The target is the hydrogenase maturation factor HypA from a Candidatus Bathyarchaeota archaeon, and the sequence used here may represent one domain of the protein. The binding site combines the target's N-terminal segment, a largely hydrophobic helical surface and a loop bearing aromatic and acidic side chains. A 65-residue minibinder lies against it with two helices.

Target sequence: MLHEFSTAQTIIETIIKVAEKHNAKCVTEVNLEIGALTLLNIEQLTFSLKVLSEKTIVEGAKFKINYTPVKLKCLKCGYENIVKAEELNYEWPEFVFQFKCLKCGSKEVEAVEGKSCIIKDIKIKV

Starting binder sequence: MSKQIEKLLEILGRAIKSFYKEARKAAKLPDPGTAKQALEIIEIFYGKEIAKILRKIREVLEKEQ

Modelled complex:
Amino acid sequence: MLHEFSTAQTIIETIIKVAEKHNAKCVTEVNLEIGALTLLNIEQLTFSLKVLSEKTIVEGAKFKINYTPVKLKCLKCGYENIVKAEELNYEWPEFVFQFKCLKCGSKEVEAVEGKSCIIKDIKIKV
Amino acid sequence: MSKQIEKLLEILGRAIKSFYKEARKAAKLPDPGTAKQALEIIEIFYGKEIAKILRKIREVLEKEQ
């Protein structure tokens, strides 16, 4: 649990701006994609989203959240492999050291996907 | 005290509990260099998070006057 409140605050602010641009009376559904490397606790994120949505046009909206897996690119051989969120060890310090290329074994790898939090879409009433 | 402030205080309490838990784990790491790095990261991230929660509480209190 690290950035749940800050992330929720940004999400709610962004949703309100988009919804107001479209003259929405309320937001009914929000679809989120959460990168596995964000380390966000989904229960805590959802709670913060609900609290921050109170007394706004987002109040009562349904939040649908999906994890995005990690895509690693080897800096030595270029091989790309996917690590699913459920395959990650989230315990410190093992989390930092678990990444290596499945082809050549190098620890010189870069995460090219799995680091973002994305609002995929929202549903509104006008 | 409004219900929203009560919920924000709950979020604050969870953040402080998590900060304490992670700081204890980091301080117990066997390599002092790794422990120092972990504690520096924890200080920055939890400090910013706690400050943002407190700012939101102040904003809500001001609007309820």

All structures and effects on binding described here are computed rather than measured. Each mutant is made from, and compared with, the best design so far, called the reference. Swaps always refer to binder residues.

The first mutant, p.Arg14Gln, leaves predicted affinity about the same. On binder helix 1, Arg14 only grazes target Gln44 and Phe47, and glutamine keeps a glancing contact with Gln44. There seems to be little to lose here, and the starting design remains the reference.

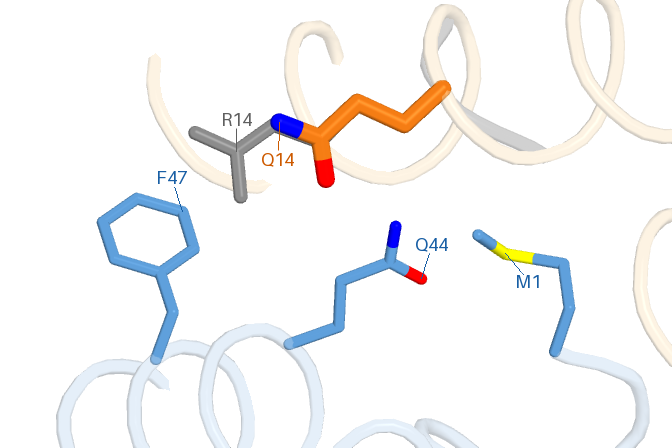
The p.Arg14Gln swap, with the old side chain in gray, the new one in orange and target Met1, Gln44 and Phe47 in blue. Throughout, dashed lines are the polar contacts of just the one model drawn; the description keeps to bonds found in a majority of the models.

With p.Arg14Gln + p.Glu49Thr, predicted affinity falls sharply, and the binder can no longer be placed reliably. In the reference, Glu49 on helix 2 rests against target His3 and Phe5 and hydrogen-bonds to the backbone of Glu4, Phe5 and Ser6, as well as to the Ser6 side chain. Since p.Arg14Gln alone is neutral, the likely cause is threonine, which is short and lacks the carboxylate. Neither swap is kept.

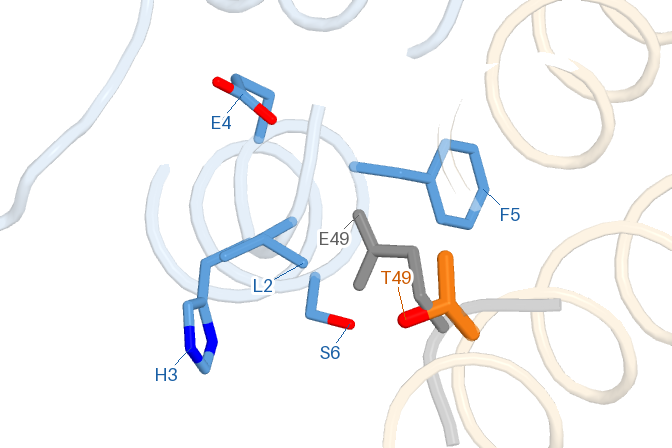
The p.Glu49Thr swap beside target Leu2, His3, Glu4, Phe5 and Ser6.

The swap p.Ala15Asp is computed to be unfavorable and is discarded. Ala15 on helix 1 has no persistent target contact, and the mutant's binding geometry is uncertain, so contacts do not explain the loss. A charged residue with low helix propensity may disturb the binder itself.

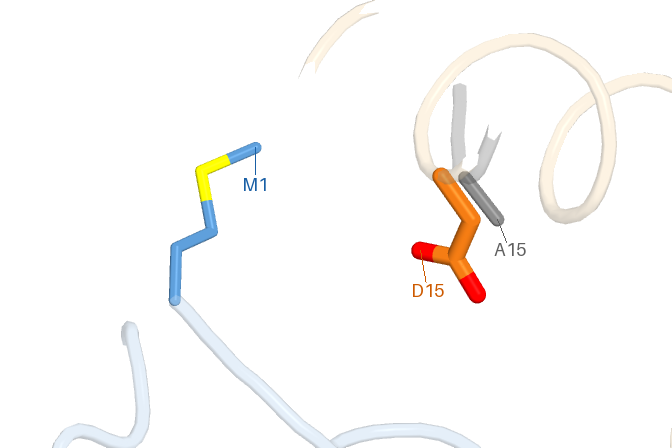
The p.Ala15Asp swap with target Met1.

The mutant p.Arg14His is predicted to be harmless but offers no gain. Histidine sits against target Met1 and Gln44, where arginine only brushes Gln44 and Phe47. Closer contact need not improve a design, and the reference stands.

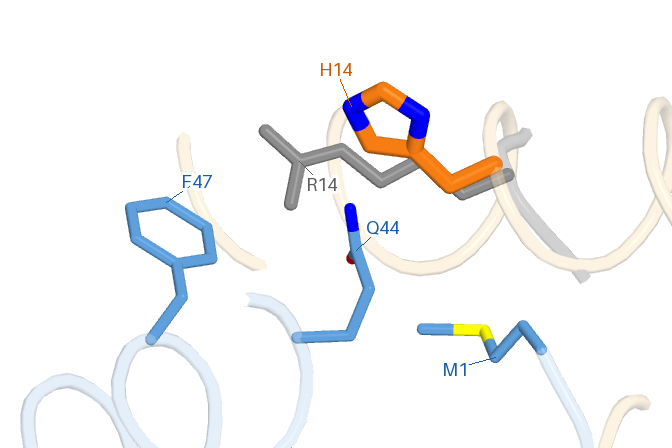
The p.Arg14His swap with target Met1, Gln44 and Phe47.

Predicted affinity rises with p.Lys25Arg. Near the end of helix 1, Lys25 forms a salt bridge with target Glu91. Arginine instead lies against Glu91, hydrogen-bonds to the Trp92 backbone and pairs with Glu94. Its broad guanidinium group can engage several acceptors at once, which plausibly suits this acidic loop. This mutant becomes the reference.

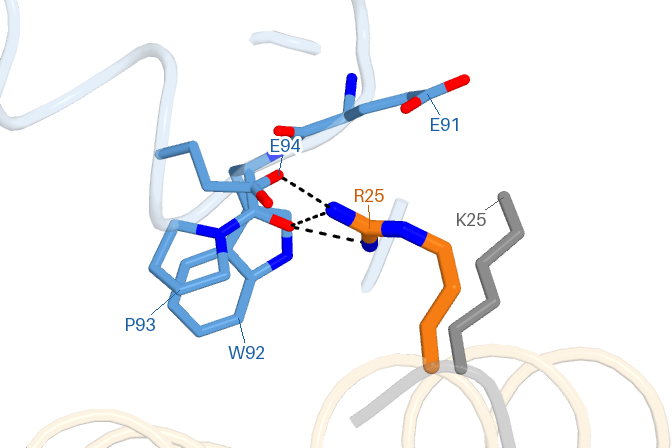
The p.Lys25Arg swap beside target Glu91, Trp92, Pro93 and Glu94.

The pair p.Arg14Asn + p.Lys52Arg underperforms in silico and is dropped. In the current reference Arg14 leans on target Phe47, whereas asparagine just reaches Gln44. At position 52 on helix 2, lysine and arginine both contact target Phe5 and Ser6. The lost Phe47 contact may matter, but the two effects cannot be separated.

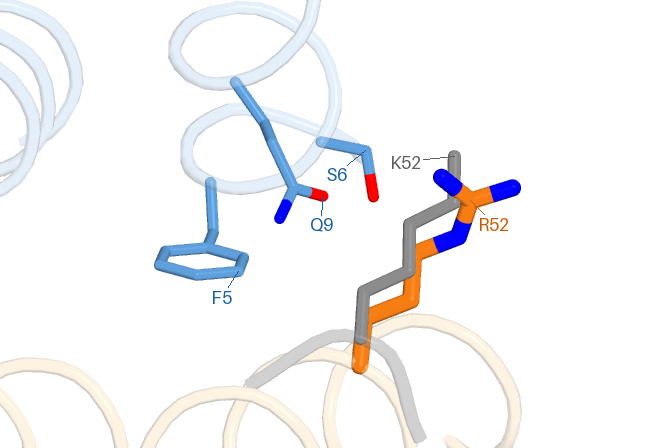
The p.Lys52Arg swap with target Phe5, Ser6 and Gln9.

A binder carrying p.Phe45Asp + p.Lys52Ala is more likely to bind, by the model. On helix 2, Phe45 touches target Leu2, while aspartate touches both Leu2 and His3 and may offer the histidine a polar partner. Ala52 keeps the lysine's contact with target Phe5 but gives up Ser6, and alanine generally favors a helix. The gain belongs to the pair, and both swaps are carried forward.

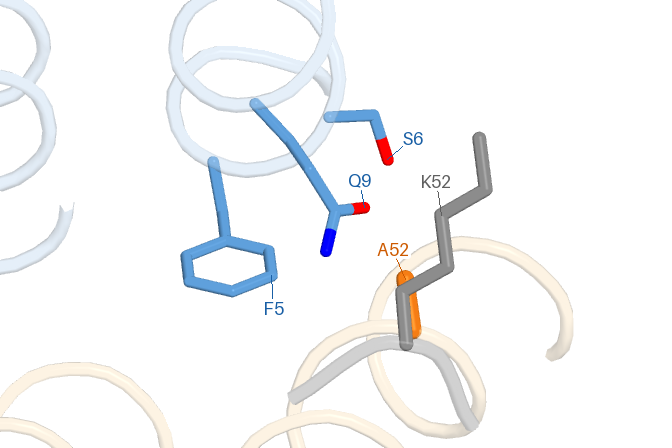
The p.Lys52Ala swap with target Phe5, Ser6 and Gln9.

The swap p.Lys7Asn is computed to be neutral. Lys7 on helix 1 lies across target Phe47 and Val51 and forms a salt bridge with Glu54. Asparagine retains the packing without the bridge, while contacts around target Trp92 rearrange. The salt bridge therefore appears dispensable in this background, although the reference keeps its lysine.

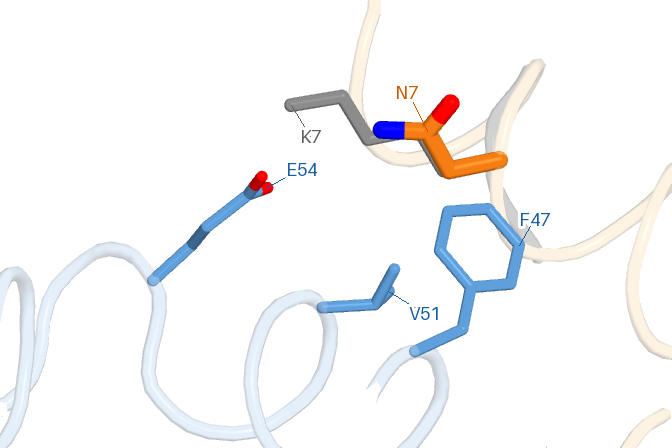
The p.Lys7Asn swap beside target Phe47, Val51 and Glu54.

The mutant p.Gln4Arg outperforms the reference in silico and replaces it. Early in helix 1, Gln4 hydrogen-bonds to the backbone of target Val51. Arginine loses that bond and approaches the similarly charged target Lys55, so local contacts do not explain the gain. Changes elsewhere may contribute: binder Tyr46 meets target His3, and binder Glu49 is no longer close to the negative charge of target Glu4, although binder Leu8 leaves target Phe5.

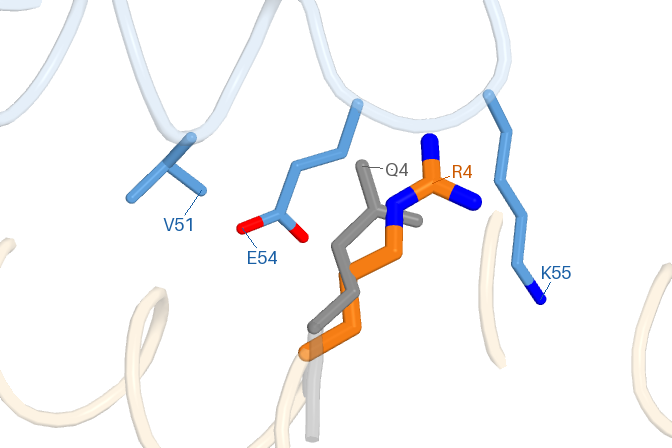
The p.Gln4Arg swap with target Val51, Glu54 and Lys55.

Together, p.Glu22Arg + p.Ala52Thr are predicted to be harmful and are set aside. Glu22 on helix 1 has no steady partner, whereas arginine contacts target Leu2 and pairs with Glu94. Thr52 adds target Ser6 to the existing Phe5 contact. However, binder Lys7 loses target Phe47, binder Tyr46 loses target His3, and binder Glu49 again nears target Glu4. These indirect costs may outweigh the new contacts, though neither swap can be blamed alone.

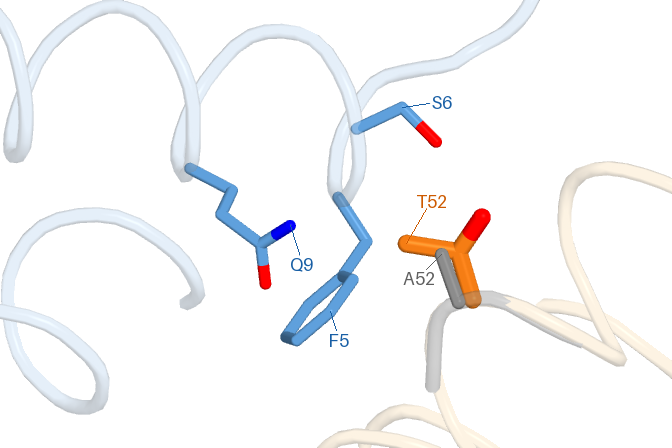
The p.Ala52Thr swap with target Phe5, Ser6 and Gln9.

Predicted affinity falls steeply with p.Ile53Val. Both side chains contact target Phe5 from helix 2, but valine is one carbon smaller and may fit the ring less snugly. Other contacts shift too, including the loss of that between binder Tyr46 and target His3, though these changes do not clearly account for so large an effect. Isoleucine stays.

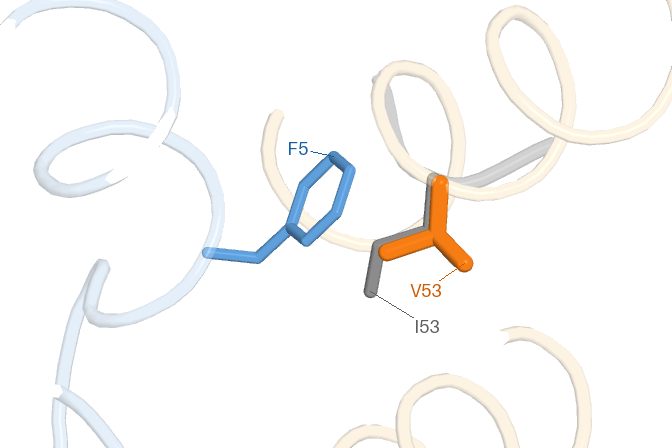
The p.Ile53Val swap beside target Phe5.

The swap p.Leu61Glu is computed to be favorable and enters the reference. Neither residue makes a lasting target contact from this position late in helix 2, so any benefit is presumably indirect. Binder Arg4 gains a salt bridge with target Glu54, and glutamate may suit the binder's surface better than leucine.

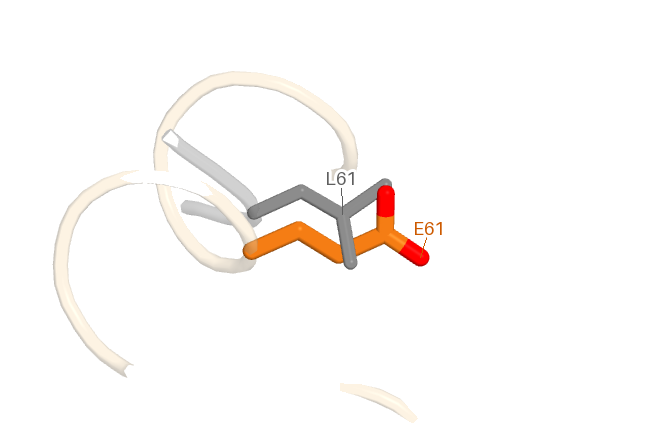
The p.Leu61Glu swap, with no target residue near enough to be drawn.

By the model, p.Lys7Thr makes the design far less likely to bind, and it is rejected. Lys7 contacts target Phe47, Val51 and Glu54, but the mutant has no dependable bound arrangement to compare. Because asparagine is tolerated in an earlier reference, loss of charge alone is an unlikely explanation. The branching at threonine's beta carbon may suit the helix or its packing poorly.

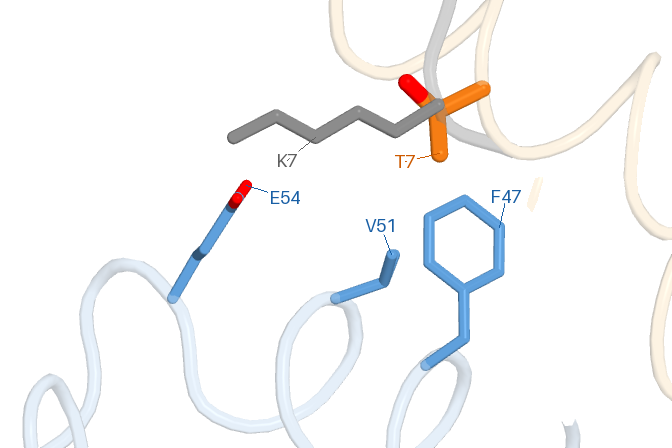
The p.Lys7Thr swap beside target Phe47, Val51 and Glu54.

The combination p.Glu10Lys + p.Arg14Leu is predicted to be helpful. Both helix 1 positions keep their partners, with residue 10 against target Phe47 and residue 14 against target Gln44. Lysine's long aliphatic stem and leucine's nonpolar side chain may cover this surface better, but neither is tested alone. Both join the reference.

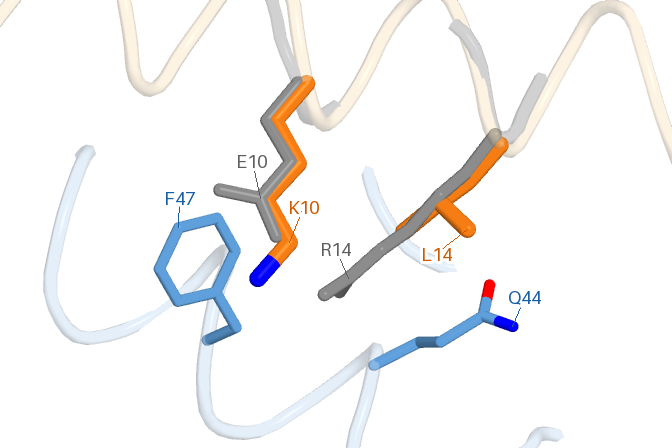
The p.Glu10Lys + p.Arg14Leu swaps with target Gln44 and Phe47.

The mutant p.Glu49Gln underperforms severely in silico and is not retained. Glutamine still contacts target His3 and Phe5 and hydrogen-bonds to the Phe5 backbone, but loses glutamate's bonds to the Ser6 backbone and side chain. Farther away, binder Glu22 loses hydrogen bonds to target Tyr90 and Trp92. Backbone NH groups at the start of a helix favor a negatively charged acceptor, so this result and the earlier threonine mutant both suggest a need for the carboxylate.

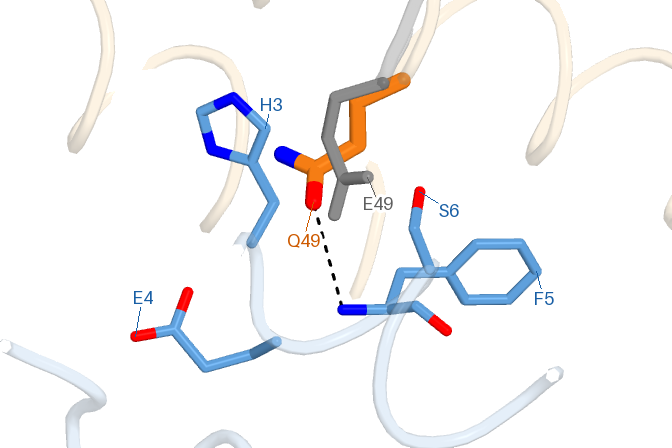
The p.Glu49Gln swap beside target His3, Glu4, Phe5 and Ser6.

With p.Tyr46Met, predicted affinity falls. Tyr46 on helix 2 rests against target His3, whereas methionine finds no stable partner. The binder shifts, making some new contacts but losing others, including the salt bridge from its Arg4 to target Glu54. The aromatic ring may help set the binder's orientation, and tyrosine is kept.

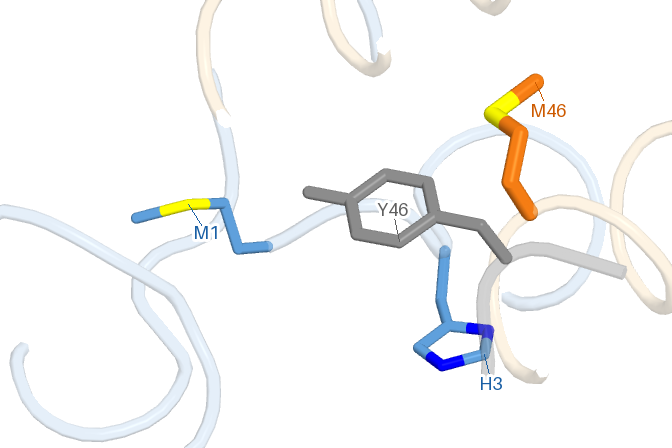
The p.Tyr46Met swap with target Met1 and His3.

The swap p.Ala52Leu makes little difference to predicted affinity and is not adopted. Leucine touches target Ser6 as well as the Phe5 that alanine contacts. Its tolerance argues against bulk at position 52 as the explanation for the earlier double mutants.

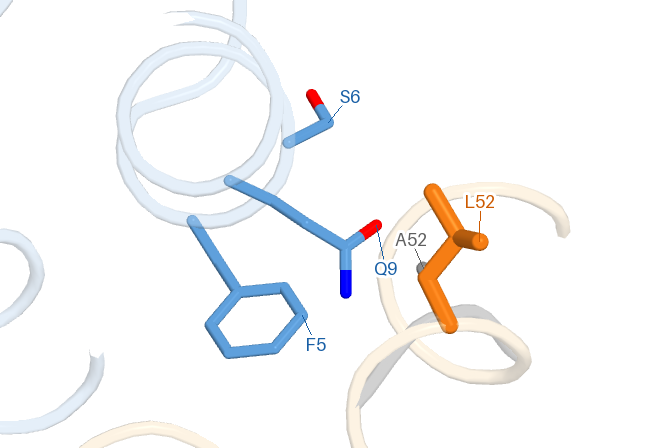
The p.Ala52Leu swap with target Phe5, Ser6 and Gln9.

The best design overall carries p.Gln4Arg + p.Glu10Lys + p.Arg14Leu + p.Lys25Arg + p.Phe45Asp + p.Lys52Ala + p.Leu61Glu. It greatly outperforms the starting binder in silico, and its interface is predicted with confidence.

Final binder sequence: MSKRIEKLLKILGLAIKSFYKEARRAAKLPDPGTAKQALEIIEIDYGKEIAAILRKIREVEEKEQ

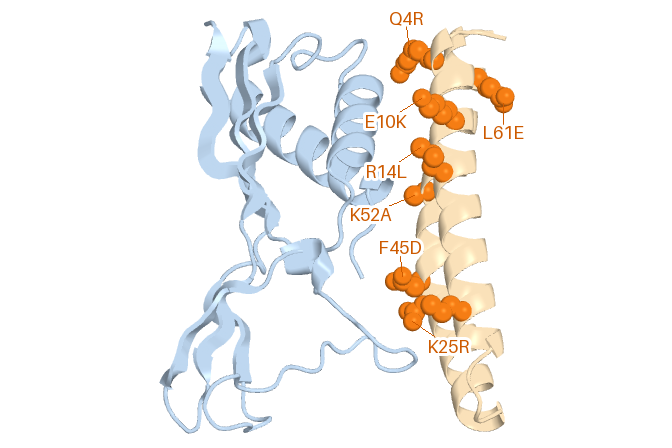
The whole final complex, with the target in pale blue, the binder in pale orange and side chains that differ from the start as orange spheres.

The predictions favor a binder that combines a polar anchor with close hydrophobic packing. On helix 2, this means glutamate at 49 for the backbone of target Phe5 and Ser6, isoleucine at 53 against the Phe5 ring, and tyrosine at 46 beside target His3, which binder Asp45 also engages. On helix 1, Lys7, Leu8, Lys10 and Ile11 cover the target's Phe47 and Val51 patch, although positions 8 and 11 are untested. Arginine is favored at 4, near target Glu54, and at 25, beside the loop containing target Tyr90 and Trp92. Away from the interface, glutamate is preferred to leucine at 61.

Binder positions 14 and 52 accept varied side chains, and extra contact there does not by itself raise predicted affinity. The predictions disfavor threonine at 7, aspartate at 15 and methionine at 46, and they warn against even conservative swaps around target Phe5, whether removing the charge of binder Glu49 or shortening binder Ile53.